# Interface changes in a minibinder against peptide-methionine (S)-S-oxide reductase

The target was peptide-methionine (S)-S-oxide reductase from Bacteroidota.

Target sequence: MNKRFHKIALGGGCHWCTEAVFQALNGVEKVEQGYVASAVPYDAFSEAVIVHFEPEIIPLEMLIEIHLHTHKSTSNHSFRSKYRSAIYFYSEAQKRDAQRIRAQLQEHFEQPLITQVLAFKHFQASRESLHDYYKSDPEKPFCKTYIVPKLQLLMQQYGKHLK

Starting binder sequence: SRQLRRMLYMLLEFIEPIEDKKMARILEREIRELFKTGDVELLKEVVKRVVDYGDNPGDDFLDEYEDYVENN

Computed backbone of the complex, before any changes:
Amino acid sequence: MNKRFHKIALGGGCHWCTEAVFQALNGVEKVEQGYVASAVPYDAFSEAVIVHFEPEIIPLEMLIEIHLHTHKSTSNHSFRSKYRSAIYFYSEAQKRDAQRIRAQLQEHFEQPLITQVLAFKHFQASRESLHDYYKSDPEKPFCKTYIVPKLQLLMQQYGKHLK
Amino acid sequence: SRQLRRMLYMLLEFIEPIEDKKMARILEREIRELFKTGDVELLKEVVKRVVDYGDNPGDDFLDEYEDYVENN
Repeated sequence: MNKRFHKIALGGGCHWCTEAVFQALNGVEKVEQGYVASAVPYDAFSEAVIVHFEPEIIPLEMLIEIHLHTHKSTSNHSFRSKYRSAIYFYSEAQKRDAQRIRAQLQEHFEQPLITQVLAFKHFQASRESLHDYYKSDPEKPFCKTYIVPKLQLLMQQYGKHLK
Repeated sequence: SRQLRRMLYMLLEFIEPIEDKKMARILEREIRELFKTGDVELLKEVVKRVVDYGDNPGDDFLDEYEDYVENN
């Protein structure tokens, strides 16, 4: 049987954290670390990843749920232009799904989600030296402070989706 | 404070991959001064430049930073 890979781009946390979270998931074949731009007025590049996934193994709904629970998806801090909280869709069908899923997930959060559903337009990869940040040295203070707790959340609440 | 000290250790890590090495050296010097002084206005300038010149920090650090600045 031919494998079918879909793509979704996700922004909101730093792309090191987002990379580590999605690399840990079964059904995610590849995570590209970098920056994504959308259409005007969101055409500035902002930190994001592209997640390549098999929807028969891990559905889009789960990827979005994990994303919303692994970054500060209700916090509109002053640096959001660099760390835009976003789900970047590649098709109109994916747009409708992302909007529906975000609306359904709002009840999980006491504060309004600030995560936007935006069109994917452009991707720019980060420098190679930054790729696989967690895997290369999980003992760094950043990894222990900000990445390990997110991976612990995955183990505790999404364990059946971990590799 | 423990919160400030933790943030300063993170900032030292964040400046390591900065490509502009002259800026990285200036930031390192200023971060080390912050360990001594805790000067909130210098901290704000440092964080802004780390965001402008680097590929980090993310929303977890920045949320913590803004809480710290608001209370100090």

All structures and effects came from comparing computational predictions of the interface, and none was measured.

## D60Y/E66H

With D60Y/E66H, predicted binding was weaker than for the starting sequence. Binder D60 had formed a salt bridge with target K150, and binder E66 had hydrogen-bonded to the side chain and backbone of target S78. Removing both carboxylates from helix 4 may have loosened it, but the candidate could not be placed reliably.

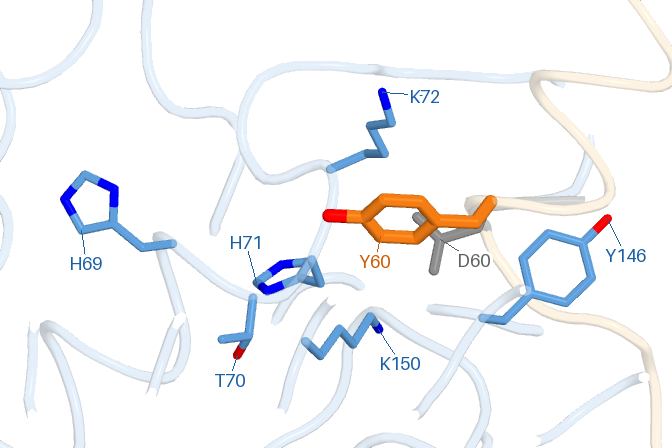
D60Y near target K72, Y146 and K150, with the old side chain gray, the new one orange and target residues blue. Here and below, any dashes link polar atoms that lie close in one sampled model; some don't hold up in repeat predictions, and the text doesn't count them.

## M10Q/L62F

M10Q/L62F was computed to be unfavorable. Binder M10 had rested against target P141, F142, T145 and Y146, and binder L62 against target H77, F79 and Y83. Glutamine may have been too polar for the first patch, or phenylalanine too bulky for the second; the model was too uncertain to tell.

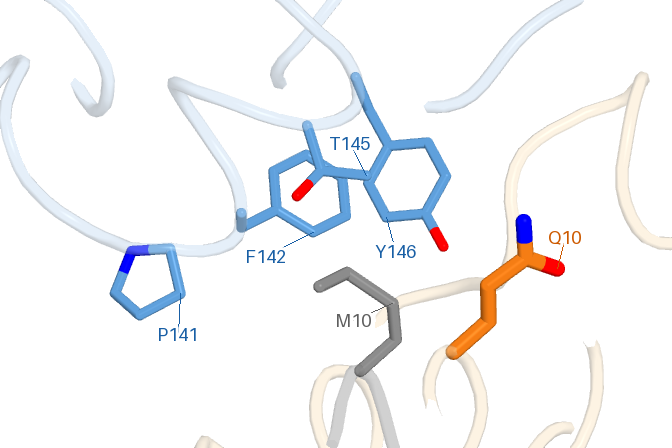
M10Q beside target P141, F142, T145 and Y146.

## E16L/D60Y

E16L/D60Y reduced predicted binding, and no dependable pose emerged. Binder E16 had made no consistent target contact. Both candidates containing D60Y had now fared poorly, suggesting a need for negative charge near target K150, although that change was not isolated.

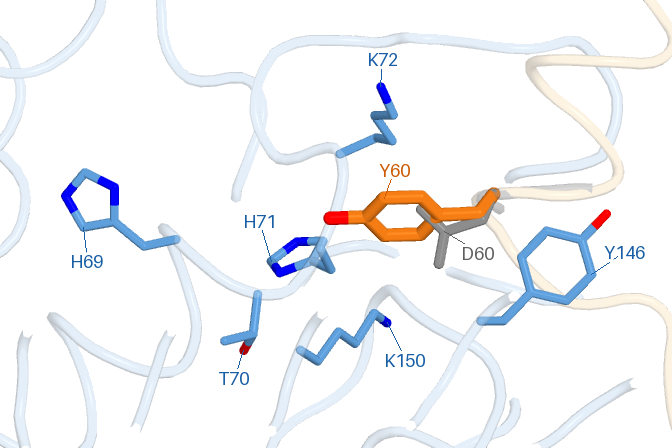
D60Y with target H71, K72, Y146 and K150.

## G58P/D60E

Predicted binding was much stronger with G58P/D60E, and this candidate became the parent sequence. Binder G58 had only grazed target C14 and Y83, whereas proline packed against target F142 and Y146. Its ring plausibly supplied a nonpolar surface while stiffening the loop. Binder E60 kept the salt bridge to target K150, and either change could have contributed. Nearby, target Y146 gained contact with binder F14 and lost its hydrogen bond to binder E64, while binder M10 left target P141 and F142.

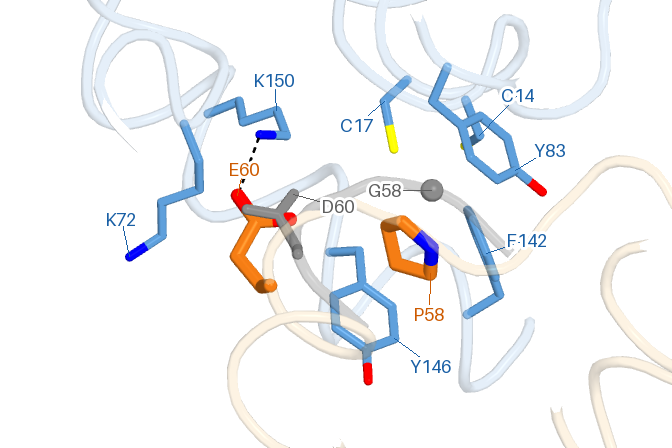
G58P/D60E among target Y83, F142, Y146 and K150.

## E13P/I18L

E13P/I18L gave a far lower predicted affinity than the parent sequence. Binder P13 still touched target P141 and added F142, while binder L18 made no lasting contact. Proline lacks an amide hydrogen and may have distorted helix 1. Farther away, binder D55 lost its packing against target H15 and L130, and binder F61 left target Y146.

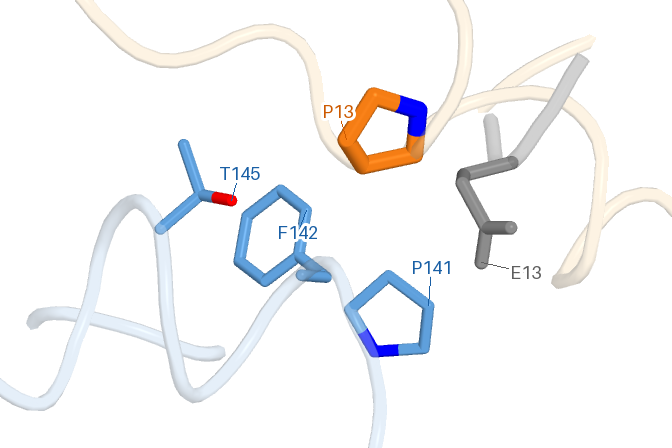
E13P beside target P141, F142 and T145.

## V51Q/D59Y

V51Q/D59Y left predicted binding essentially unchanged and was not retained. Binder Q51 gave up the contacts that valine had made with target F79 and K82. Binder Y59 lost the aspartate's salt bridge to target R80 and lay against target H77, F79 and Y83. The binder also shifted, bringing its Y9 and M10 onto target P141, so new packing may have offset the losses.

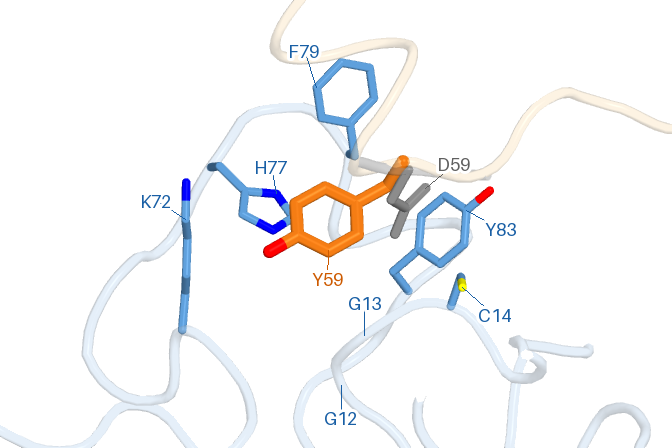
D59Y near target H77, F79 and Y83, with the old binder superimposed on the new pose.

## N56I/P57D

N56I/P57D was computed to be strongly unfavorable, and its placement was uncertain. Binder N56 had packed against target W16 and F142, with binder P57 just reaching target C14 and Y83. A branched side chain at 56 or a partly buried charge at 57 may have been hard to accommodate.

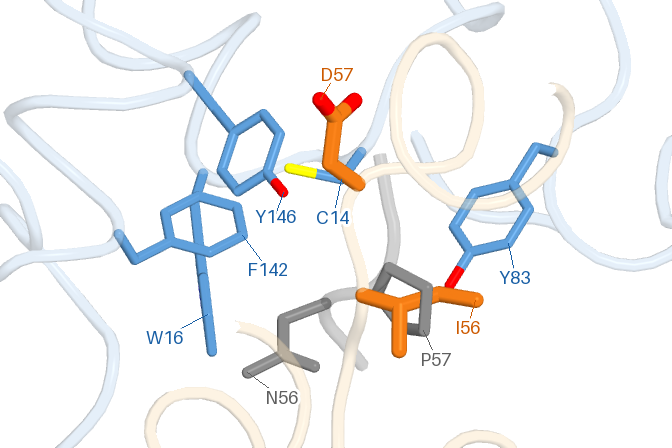
N56I/P57D near target C14, W16, Y83 and F142.

## D59T/F61M

Predicted affinity fell sharply with D59T/F61M. Binder D59 had paired with target R80 and hydrogen-bonded to target H77 and the K72 backbone, while binder F61 had leaned on target Y146. No reliable complex was obtained, but the loss of charge, aromatic packing or both offered a likely explanation.

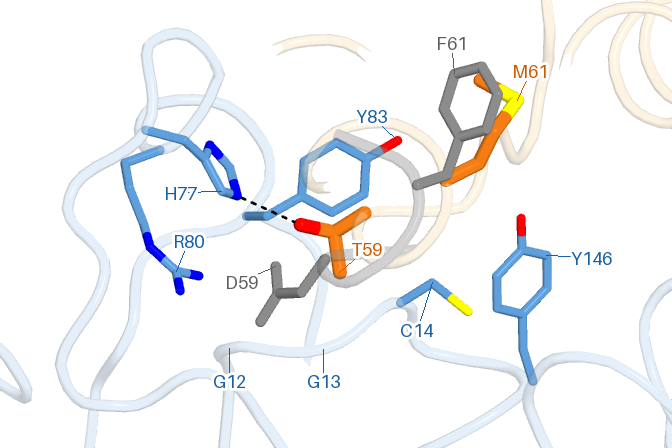
D59T/F61M with target H77, R80, Y83 and Y146.

## E19W/P57I

E19W/P57I improved predicted binding and was carried forward. Binder I57 packed against target Y83 and formed a backbone hydrogen bond with it, while the adjacent binder N56 gained hydrogen bonds to target H15 and the W16 backbone. Replacing proline frees a backbone amide and may have let the loop settle more closely. Binder W19 stayed against target R127 but could not form the former salt bridge.

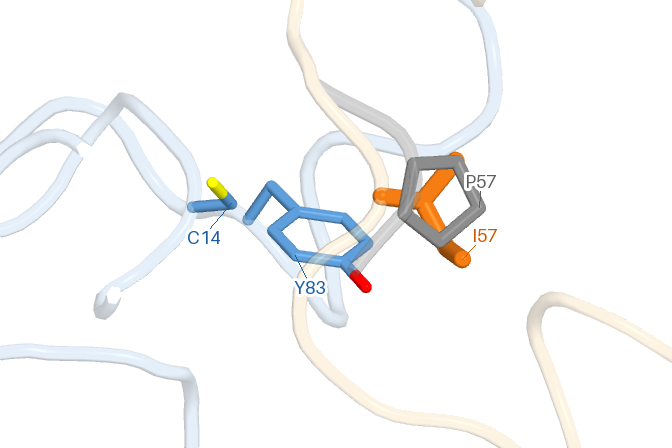
P57I beside target C14 and Y83.

## E13I/W19E

Predicted affinity was higher with E13I/W19E, which gave the new parent sequence. Returning binder position 19 to glutamate restored the salt bridge with target R127. Binder I13 touched target P141 as glutamate had, but offered that nonpolar ring a hydrophobic partner. Either effect could account for the gain.

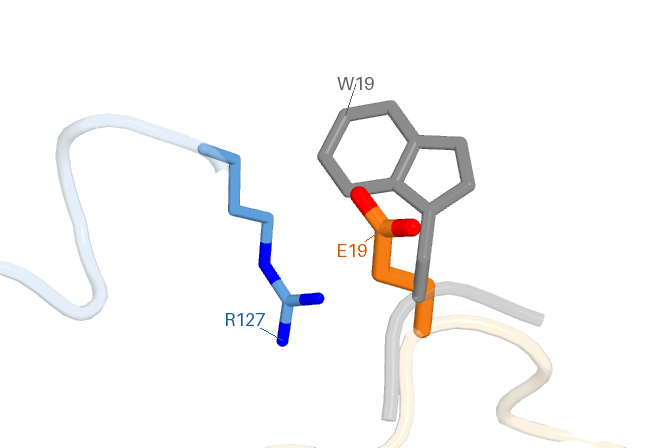
W19E beside target R127.

## D59Q/F61N

D59Q/F61N made predicted binding much weaker. Binder Q59 kept a hydrogen bond to target H77 but lost the links to target R80 and the K72 backbone. Binder N61 hydrogen-bonded to target Y146, which apparently did not compensate for the missing charge and aromatic ring. The salt bridge from binder E19 to target R127 also disappeared, as did the packing of binder Y65 against target F79.

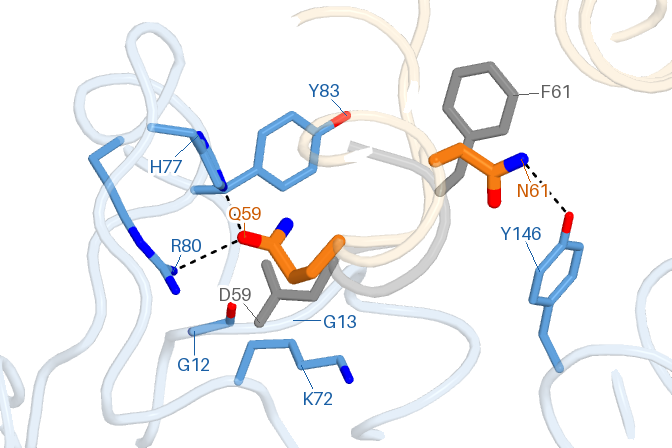
D59Q/F61N among target K72, H77, R80 and Y146.

## N56G/L62T

N56G/L62T was computed to be roughly neutral, and the parent sequence was kept. Binder G56 lost the hydrogen bonds to target H15, W16 and Y83 but preserved a backbone bond to target E47. Binder T62 still reached target H77 and F79, though not Y83. The lost contacts may have mattered little, or been balanced by new ones, such as binder D55 against target H15.

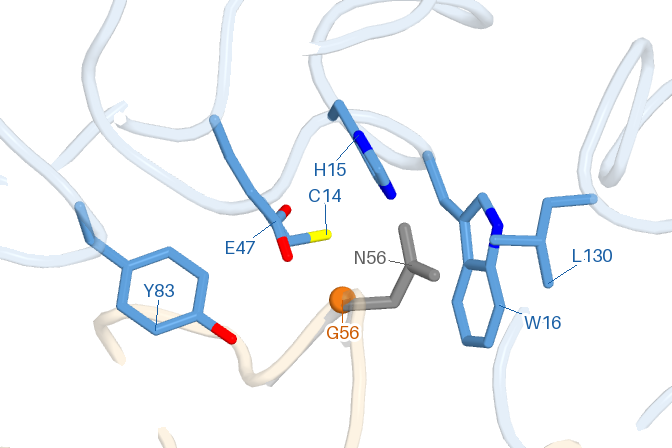
N56G near target H15, W16, E47 and Y83.

## M10V/D63K

Predicted binding was reduced by M10V/D63K. The shorter binder V10 touched target Y146 but no longer T145, and binder K63 lay against target S75 without the aspartate's hydrogen bond. Either loss may have outweighed a new contact between binder I13 and target F142.

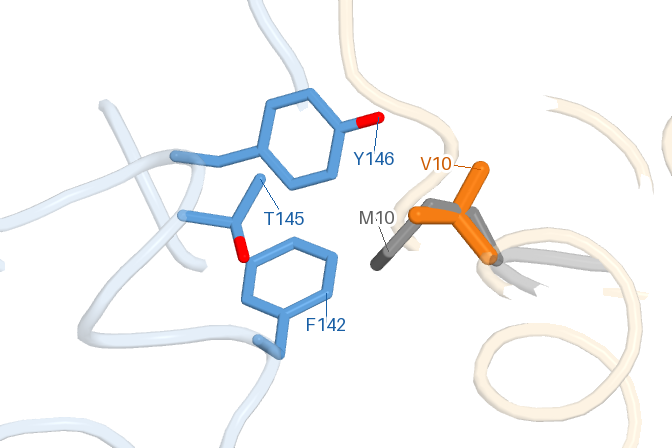
M10V beside target F142, T145 and Y146.

## I57V/E66D

With I57V/E66D, predicted affinity was about the same, and neither change was adopted. Binder V57 preserved the packing and backbone hydrogen bond with target Y83, and binder D66 preserved the hydrogen bonds with target S78. Both positions appeared to tolerate a shorter side chain of similar chemistry.

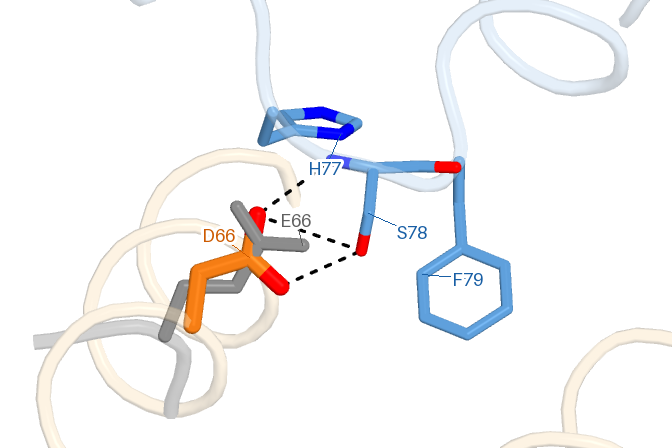
E66D with target H77, S78 and F79.

## P58F/D59Y

P58F/D59Y greatly weakened predicted binding and left the binder without a trustworthy pose. It removed both the binder proline that had fitted against target F142 and Y146 and the charge facing target R80. Adjacent bulky rings may also have crowded the entry to helix 4.

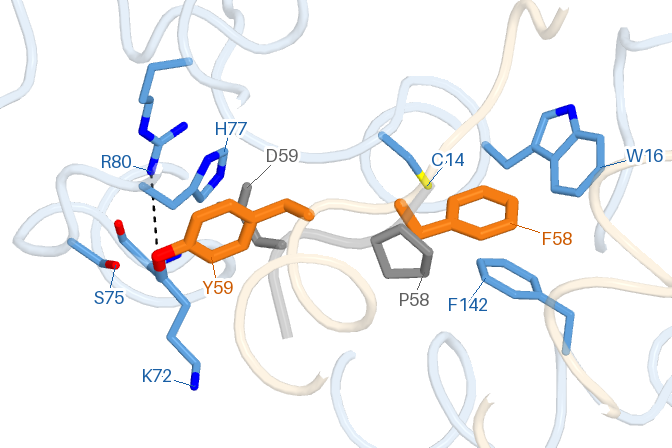
P58F/D59Y near target W16, K72, H77, R80 and F142.

## V47W/D59Y

V47W/D59Y was computed to be highly unfavorable. Binder W47 contacted target F79, as valine had. Binder Y59 lay against target K72, H77, F79 and R80 without the aspartate's polar bonds, and binder D55 switched its salt bridge from target R127 to K82. Unlike in V51Q/D59Y, the added packing seemed insufficient to replace what was lost.

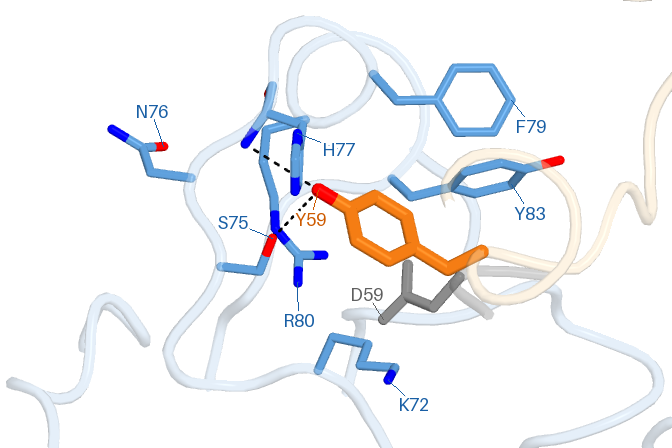
D59Y among target K72, H77, F79 and R80.

## E19Y/P58M

Predicted affinity was far lower for E19Y/P58M. Binder Y19 lacked the charge that had paired with target R127, and flexible binder M58 lacked the ring that had met target F142 and Y146. Lost loop rigidity would also fit the P58F result, but the modelled complex was too uncertain to support a firm explanation.

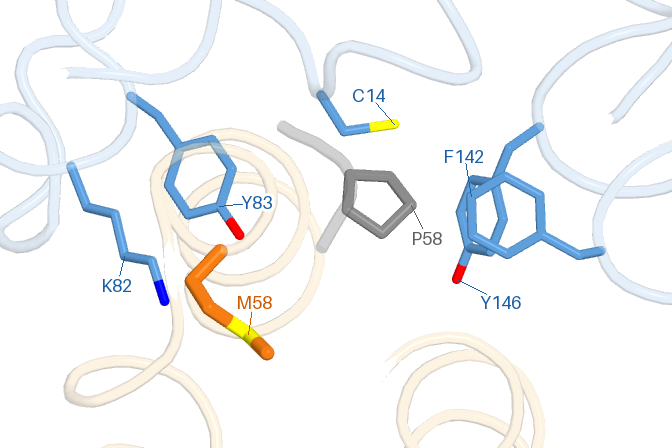
P58M near target Y83, F142 and Y146, with the candidate superimposed on the parent's pose.

## E13I/P57I/G58P/D60E

The best design carried E13I/P57I/G58P/D60E. Its interface was modelled with confidence, and its predicted binding was far stronger than that of the starting sequence.

Final binder sequence: SRQLRRMLYMLLIFIEPIEDKKMARILEREIRELFKTGDVELLKEVVKRVVDYGDNIPDEFLDEYEDYVENN

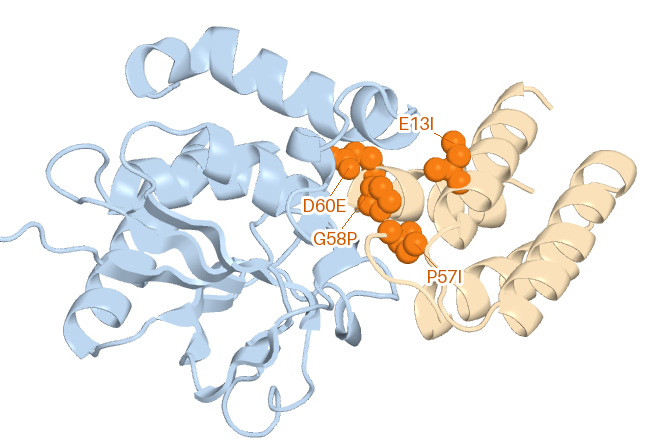
The final complex, with the target pale blue, the binder pale orange and side chains that differ from the start as orange spheres.

The predictions favored nonpolar binder side chains against the target patch of P141, F142, T145 and Y146: a long M10, an aliphatic I13, aromatic F14 and F61, and a compact, rigid P58. Isoleucine or valine suited binder position 57, where side chain and backbone both engaged target Y83, while binder V47, V51, L62 and Y65 covered target F79.

Around this packing, the predictions favored acidic residues: binder E19 and D55 at target R127, binder D59 at target R80, binder E60 at target K150, and binder D63 and E66 (or D66) at target S75 and S78. Binder positions 56 and 62 tolerated smaller residues.

Because changes came in pairs, individual liabilities remained inferences. Within that limit, the predictions argued against proline at binder position 13, aspartate at 57, larger residues at 58, polar or shorter residues at 10, and loss of the acid at 60 or the ring at 61. Replacing binder D59 was tolerated only once, in a shifted pose, and otherwise accompanied much weaker predicted binding.